Researcher: The surface this nanobody covers spans a strand, the face of a helix and several loops of a CBS domain-containing protein from Acetobacteraceae.

The target sequence is: MSNRPMQEIITRRHPVTLPPEATVQEACQAMRQHGIGAILVTDPEGRLLGIFTGRDAVCRMLAEGRDPRATRLGEVMTAKPDCMPPRMRAIEALRLMRDGGFRHVPVVEGERLVGVVSRGDFQGSEQSRLEEESCLWERL

The starting binder is: EVQLVESGGGLVQAGGSLRLSCAASGSISDFFAMGWYRQAPGKQRVVVASIFKGGSTYYSNSVKGRFTISRDNAKNTVYLQMNSLKPEDTAVYYCWLHKIVGGNYWGQGTQVTVSS

Modelled complex:
Amino acid sequence: MSNRPMQEIITRRHPVTLPPEATVQEACQAMRQHGIGAILVTDPEGRLLGIFTGRDAVCRMLAEGRDPRATRLGEVMTAKPDCMPPRMRAIEALRLMRDGGFRHVPVVEGERLVGVVSRGDFQGSEQSRLEEESCLWERL
Amino acid sequence: EVQLVESGGGLVQAGGSLRLSCAASGSISDFFAMGWYRQAPGKQRVVVASIFKGGSTYYSNSVKGRFTISRDNAKNTVYLQMNSLKPEDTAVYYCWLHKIVGGNYWGQGTQVTVSS
Repeated sequence: MSNRPMQEIITRRHPVTLPPEATVQEACQAMRQHGIGAILVTDPEGRLLGIFTGRDAVCRMLAEGRDPRATRLGEVMTAKPDCMPPRMRAIEALRLMRDGGFRHVPVVEGERLVGVVSRGDFQGSEQSRLEEESCLWERL
Repeated sequence: EVQLVESGGGLVQAGGSLRLSCAASGSISDFFAMGWYRQAPGKQRVVVASIFKGGSTYYSNSVKGRFTISRDNAKNTVYLQMNSLKPEDTAVYYCWLHKIVGGNYWGQGTQVTVSS
């Protein structure tokens, strides 16, 4: 069974980041342009402030009737998101995402932003193992 | 491989004006934003003004209405016109460039001192 650390799952892409003063429209354009579902929001030192996802654009912008040209990322991002260290095992990360109901998790070592993973980054073996664990737990 | 060179700082009396310039060179065609941050002694570096590739701007509340950011695309140069200067504006001003991939790039900074 695969028991890979998160750093093996993170592709060799640099994370896509924006300052909190960027508009939601600019964030959505960046997500489309880079083919990604989440933007990381960083401070001047490159430290993680928050995350803004395609789901947030639907739920916090479109559903609320807000103007993406007039709304700044700092206003609508998930501030201080739960993060994972790069050495966390993939199965543990997938478990956290399932339990927390989120699709994207920032990967941080200390104050250094390493990247972000999505549910789509995991192989089927990690998902199959998590389903097996859930069945066993329910029988206890 | 991004280089940012600031100019235009100096000493000015309260109520006066200065114009800062920042020339950008190197791998900058993919920039997302340029602008200015400042750092007063003993304080954190904070945003002053930003100009985004699409032309929109942001100003901190402390400078809104007094400072104007602009960009000359042909020269890859960003300007900060600072009017009605106050002693509280005294700081090192840093030119800043942000790439969506690659993060933040900084100039060396230029001192602005506003005397009362």

Numbering runs sequentially along each chain, with no antibody scheme. How do the two meet?

Modeller: The binder's CDR3 lies along the target strand around T17 and reaches the loop containing D43 and P44. CDR1 and CDR2 cover target residues from L18 to E26, and CDR2 also meets target R72. All structures and outcomes here are computed predictions, plausible but unverified by measurement.

Researcher: Each substitution goes into the working design, the best binder so far. Would N104→R, in CDR3, loosen its predicted grip?

Modeller: Yes, the predicted grip loosens. N104 hydrogen-bonds to the backbone of target D43 and P44. Arginine keeps the P44 bond and rests against target P44 and G46, but loses D43. New bonds from binder Y37 and S50 to target E21 apparently don't compensate. The starting binder remains the working design.

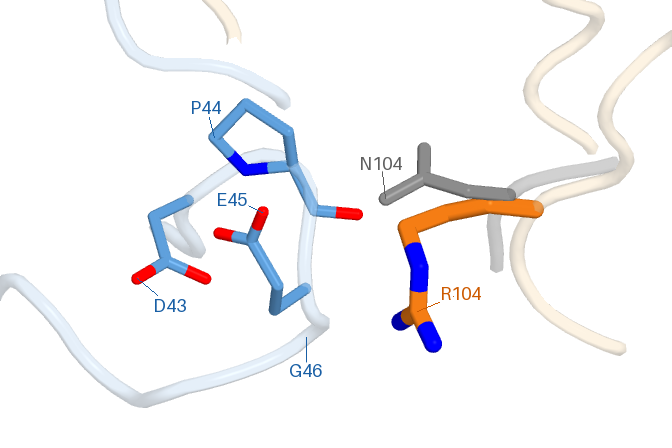
N104→R beside target D43, P44, E45 and G46, with the old side chain gray, the new one orange and target residues blue. Here and below, any dashes link polar atoms that lie close in one sampled model; the text counts only contacts that most of the models share.

Researcher: Is G54→S, in CDR2, modelled as a tighter or a looser binder?

Modeller: Tighter. Glycine makes no lasting contact, whereas serine hydrogen-bonds to E26 on the target helix. Binder S56 already bonds to that glutamate, and a carboxylate can accept several hydrogen bonds, so a second small donor probably suits it. S54 enters the working design.

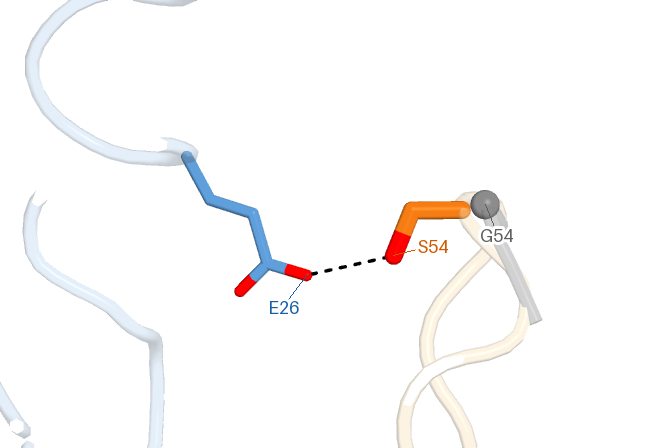
G54→S with target E26.

Researcher: H98→W, in CDR3: good idea or bad for binding?

Modeller: Bad, as predicted binding drops sharply. H98 hydrogen-bonds to both the backbone and side chain of target T17 while lying against T17, L18 and P19. Tryptophan keeps the backbone bond and spreads to target T42 and D43, but gives up the side-chain bond. Binder N104 also loses target D43, and binder V47 leaves target E21 as binder S50 bonds to it. The larger ring seems to disturb a close fit, so H98 stays.

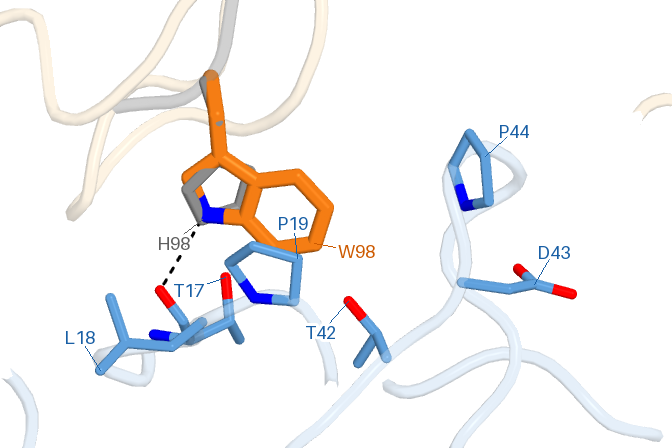
H98→W among target T17, L18, P19, T42, D43 and P44.

Researcher: Is the N104→Y mutant predicted to bind more strongly?

Modeller: No, it appears to bind far more weakly. The complex has no reliable modelled arrangement, so I can't say what tyrosine touches. A bulky ring may be unable to replace the short amide's two bonds to the target backbone, but that is an inference. The working design is unchanged.

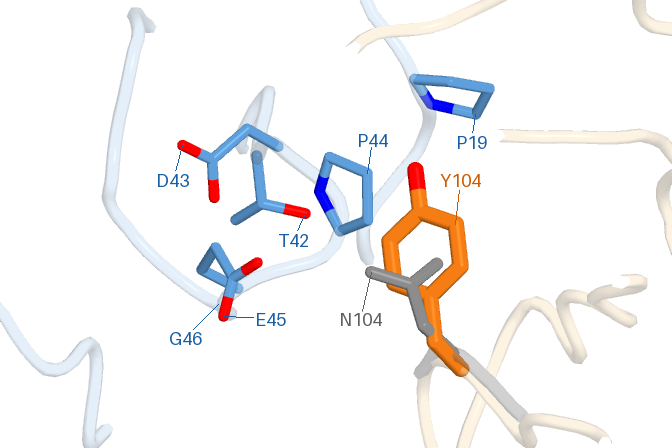
N104→Y near target P19 and the stretch from T42 to G46.

Researcher: Tell me whether T57→I, in CDR2, leaves predicted binding better or worse.

Modeller: Better. Both residues hydrogen-bond to target R72 through their own backbone, so the direct contact is the same. Binder S54 now also nestles against target E26. Isoleucine may help CDR2 settle, though the contacts don't establish how. I57 is carried forward with S54.

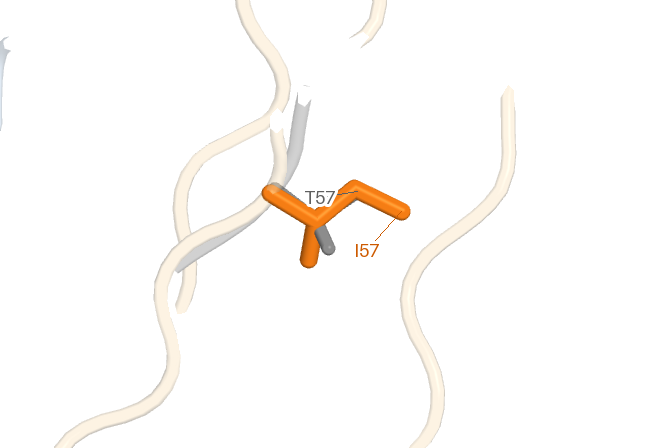
T57→I, with no target residue close enough to be drawn.

Researcher: Would I100→M, in CDR3, cost the binder some grip?

Modeller: No, its grip is expected to tighten. Isoleucine sits against target V16, L18 and H34, with a backbone-to-backbone hydrogen bond to target T17. Methionine retains all of that and reaches A30 on the target helix. Its longer, flexible side chain may fit this largely nonpolar patch more comfortably. M100 joins the working design.

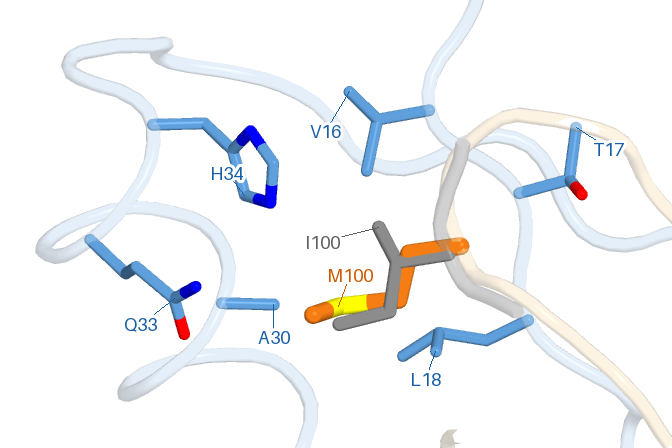
I100→M with target V16, T17, L18, A30, Q33 and H34.

Researcher: Does G103→A, also in CDR3, give a tighter or a looser predicted binder?

Modeller: Looser. Glycine only grazes target T17, and alanine has no persistent contact, while binder M100 loses its reach to target A30. Glycine allows backbone shapes that other residues find costly, so the added methyl group may alter how the loop lies. G103 stays.

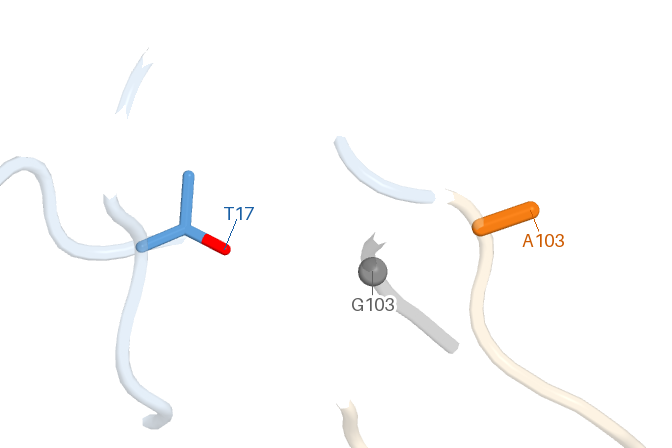
G103→A beside target T17.

Researcher: What about N104→R now that S54, I57 and M100 are present: good or bad for binding?

Modeller: Bad, and this time the predicted drop is large. Both backbone bonds, to target D43 and P44, disappear, leaving arginine against target G46 alone. Binder S50 gains a bond to target E21, but binder S54 sits less snugly on target E26. Even beside an acidic loop, a positive charge seems a poor exchange for well-placed hydrogen bonds. N104 is retained.

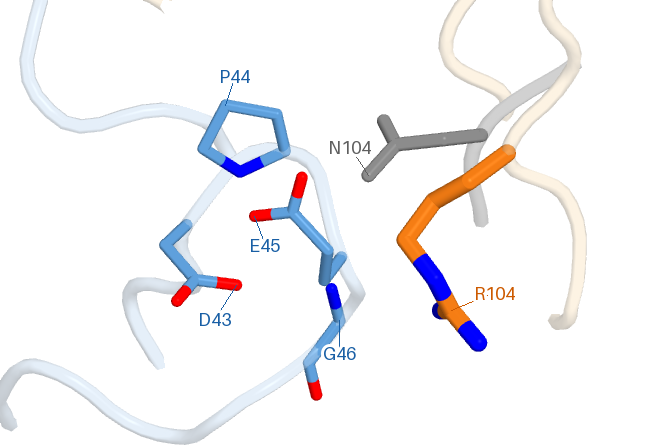
N104→R with target D43, P44, E45 and G46.

Researcher: Is S56→N, in CDR2, predicted to strengthen binding?

Modeller: No, it appears comparable. Serine's hydrogen bond to target E26 gives way to glancing contacts with target T23, E26 and R72. That bond therefore looks dispensable here, perhaps because binder S54 still holds the glutamate. With nothing gained, the working design keeps S56.

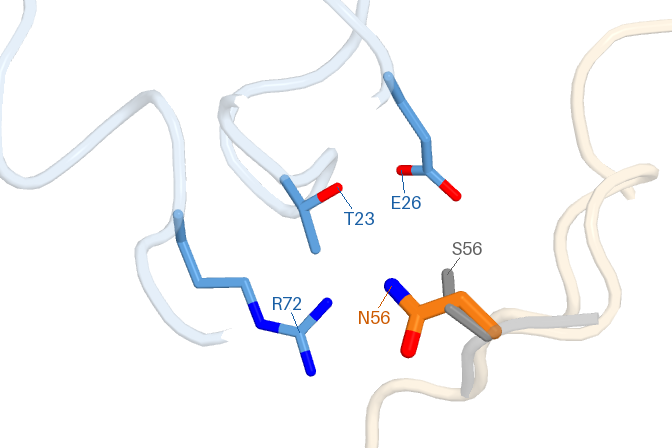
S56→N near target T23, E26 and R72.

Researcher: Tell me whether M100→T is expected to bind better or worse than the working design.

Modeller: Neither, as predicted binding is about equal. Threonine gives up methionine's packing against target V16, L18, A30 and H34, but preserves the backbone bond to target T17 and adds a hydrogen bond to H34. A polar contact apparently makes up for the lost nonpolar ones, so reaching A30 isn't the only solution. M100 remains.

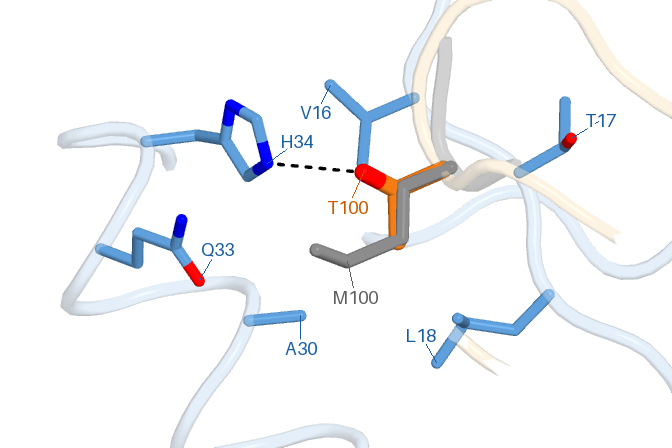
M100→T with target V16, T17, L18, A30, Q33 and H34.

Researcher: If the N104→F mutant were made, would it lose grip?

Modeller: Yes, the predicted grip loosens greatly. Phenylalanine lies against target P44 and G46, and binder W96 picks up P44 as well, but the ring cannot supply asparagine's hydrogen bonds. Together with arginine and tyrosine, this suggests that the loop's exposed backbone needs a compact polar partner more than extra bulk. N104 stays.

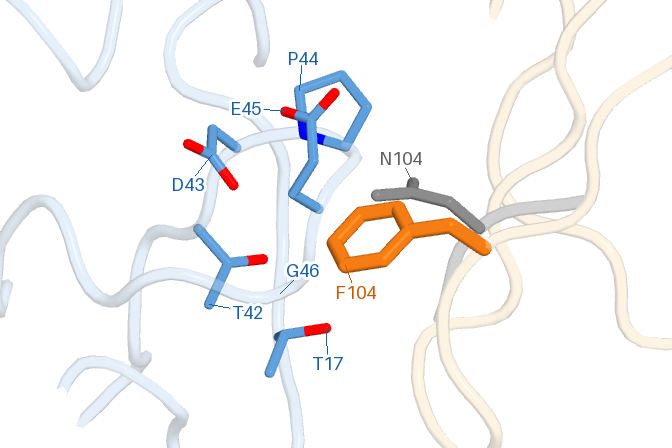
N104→F near target T17 and the stretch from T42 to G46.

Researcher: Relative to the working design, is H98→N tighter or looser?

Modeller: Much looser, in the prediction. Asparagine only brushes target T17 and P19, losing histidine's two hydrogen bonds and its close packing. Binder N104 again loses target D43, while binder V101 gains a contact with target V16. Since both a larger and a smaller side chain fail, histidine's size and bonding geometry probably matter together. H98 is kept.

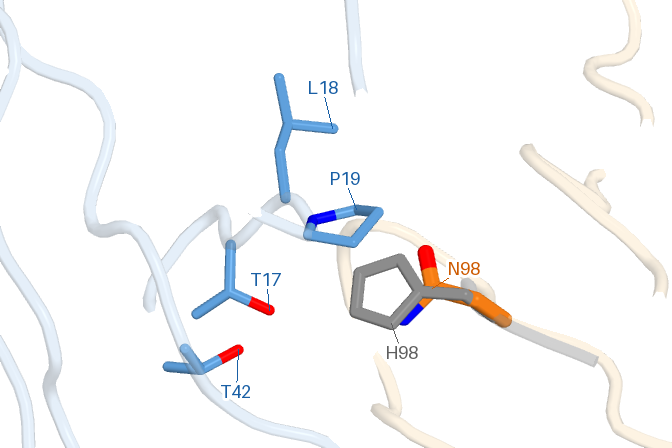
H98→N beside target T17, L18, P19 and T42.

Researcher: F32→W, in CDR1: good idea or bad?

Modeller: Bad, with a steep fall in predicted binding. Phenylalanine fits against target L18, P19, A22 and E26. Tryptophan keeps only L18 and E26, and binder S54 loses its packing on E26. The double ring is probably too large to seat in the same place, so it touches less despite its size. F32 remains.

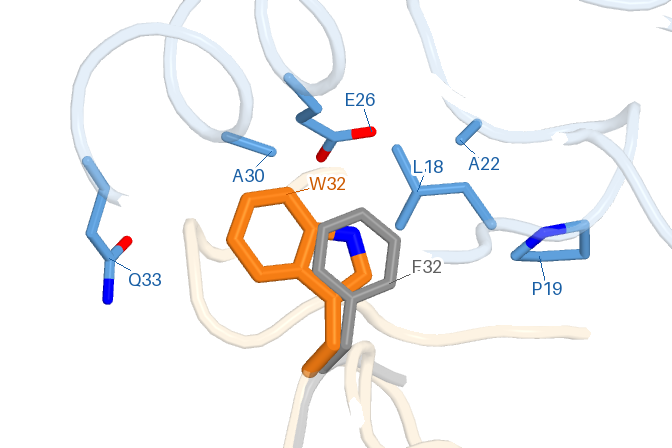
F32→W among target L18, P19, A22, E26, A30 and Q33.

Researcher: Does the prediction have I57→L binding more strongly?

Modeller: No, it looks comparable. Leucine makes the same backbone hydrogen bond to target R72. Both nonpolar side chains do similarly, and isoleucine beat threonine, so the position may favor hydrophobic character without demanding one shape. The contacts don't reveal why. I57 stays.

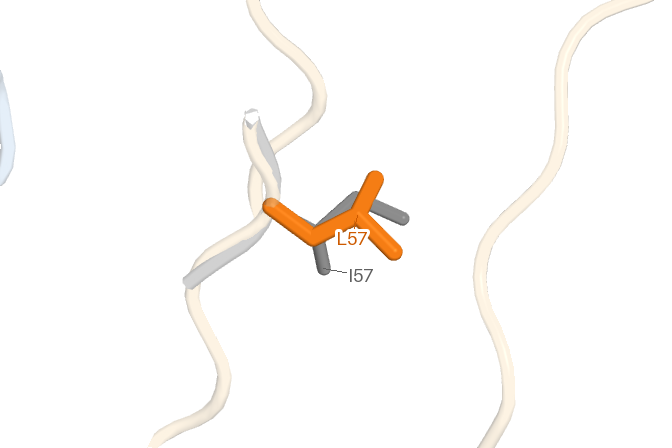
I57→L, with no target residue near enough to be shown.

Researcher: Tell me whether Y58→P, in CDR2, makes modelled binding better or worse.

Modeller: Far worse. Tyrosine lies against target E21 and R72, and proline holds neither. The damage spreads: binder S56 loses its bond to target E26, binder I57 its bond to target R72, and binder M100 its contact with target A30. Binder N104 does gain packing on target P44. Proline removes the ring and constrains the backbone, and either could contribute. Y58 is retained.

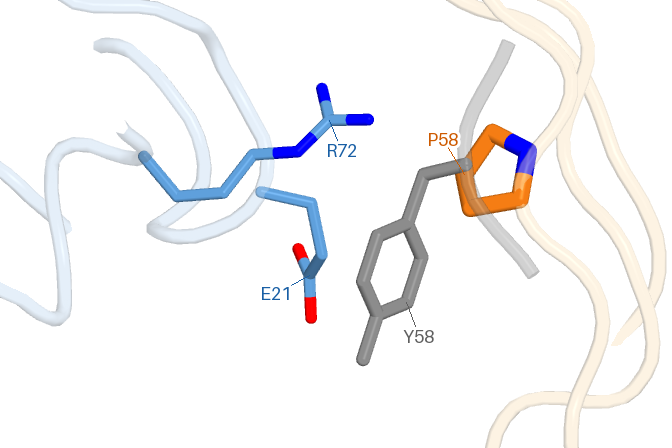
Y58→P with target E21 and R72.

Researcher: Would F52→L, in the same loop, weaken the grip?

Modeller: Yes, the predicted grip weakens a great deal. In the working design, F52 covers target E21, A22 and E26, whereas leucine reaches only E26. Binder S54 loses its packing on that glutamate and binder S56 its hydrogen bond. The broad ring seems both to cover the target and to position the nearby serines, so F52 stays.

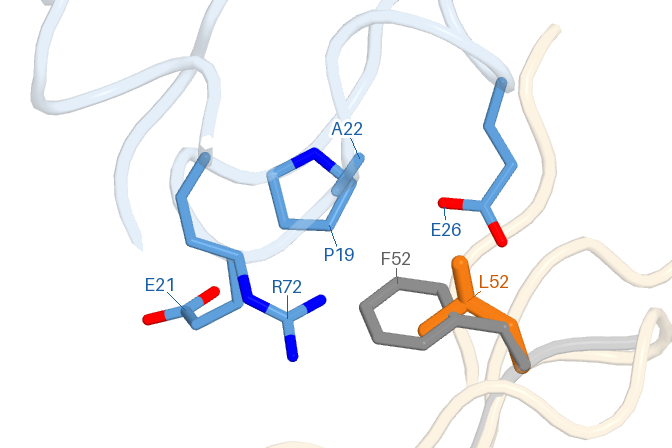
F52→L among target P19, E21, A22, E26 and R72.

Researcher: Is Y58→F expected to be a tighter or a looser binder?

Modeller: Neither, since predicted affinity roughly matches the working design. Phenylalanine rests against target E21 and R72 just as tyrosine does. The hydroxyl thus seems to add little, and an aromatic ring on an ordinary backbone appears sufficient. The working design keeps Y58.

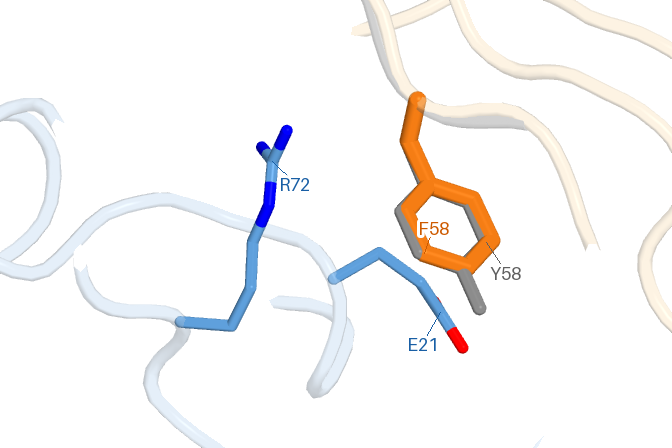
Y58→F with target E21 and R72.

Researcher: And H98→E: good or bad for binding?

Modeller: Bad, with predicted binding falling a long way. No dependable binding arrangement emerges, so glutamate's contacts are unknown. It lacks histidine's ring and, when charged, cannot donate a hydrogen bond from its side chain, which may explain a poor match to target T17. H98 stays.

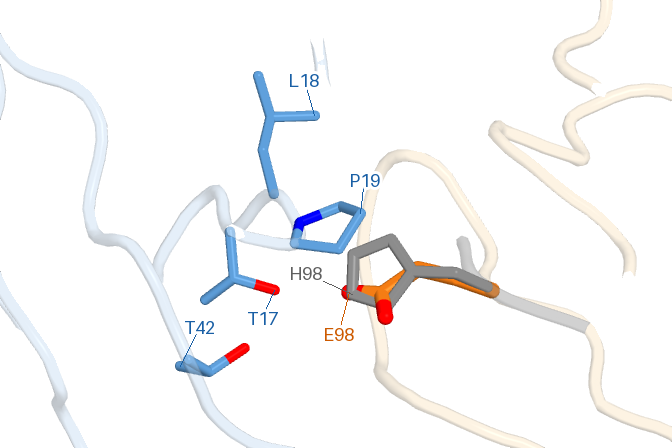
H98→E laid onto the earlier design's pose, beside target T17, L18, P19 and T42.

Researcher: Which design comes out best overall?

Modeller: The one carrying G54→S + T57→I + I100→M. It is predicted to bind far better than the starting nanobody, and its interface is modelled with confidence.

Its sequence is: EVQLVESGGGLVQAGGSLRLSCAASGSISDFFAMGWYRQAPGKQRVVVASIFKSGSIYYSNSVKGRFTISRDNAKNTVYLQMNSLKPEDTAVYYCWLHKMVGGNYWGQGTQVTVSS

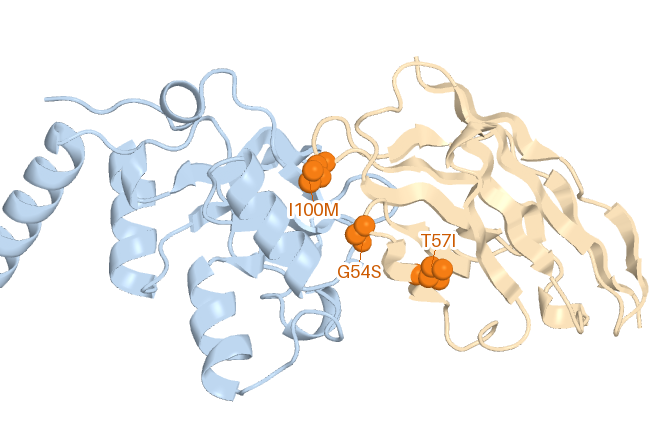
The whole final complex, with the target pale blue, the binder pale orange and the side chains that differ from the start shown as orange spheres.

Researcher: What does this target want from a binder?

Modeller: The predictions favor histidine at binder position 98, bonding to target T17, and asparagine at 104, bonding to the backbone of target D43 and P44. They favor phenylalanine at 32 and 52 to cover the target's L18 to E26 region, and tyrosine or phenylalanine at 58 against target E21 and R72. A small donor, serine at 54, suits target E26, while glycine is preferred at 103.

There is more freedom elsewhere in the binder. Position 56 accepts serine or asparagine, 57 takes isoleucine or leucine, and 100 can either pack with methionine or bond to target H34 with threonine, keeping its backbone bond to target T17 in both cases.

The predictions argue against long or aromatic side chains at 104, replacing histidine at 98, enlarging the ring at 32, removing it at 52, or putting proline at 58. Extra contacts seldom pay in these models when they displace the close-fitting hydrogen bonds to the target's strand and loop.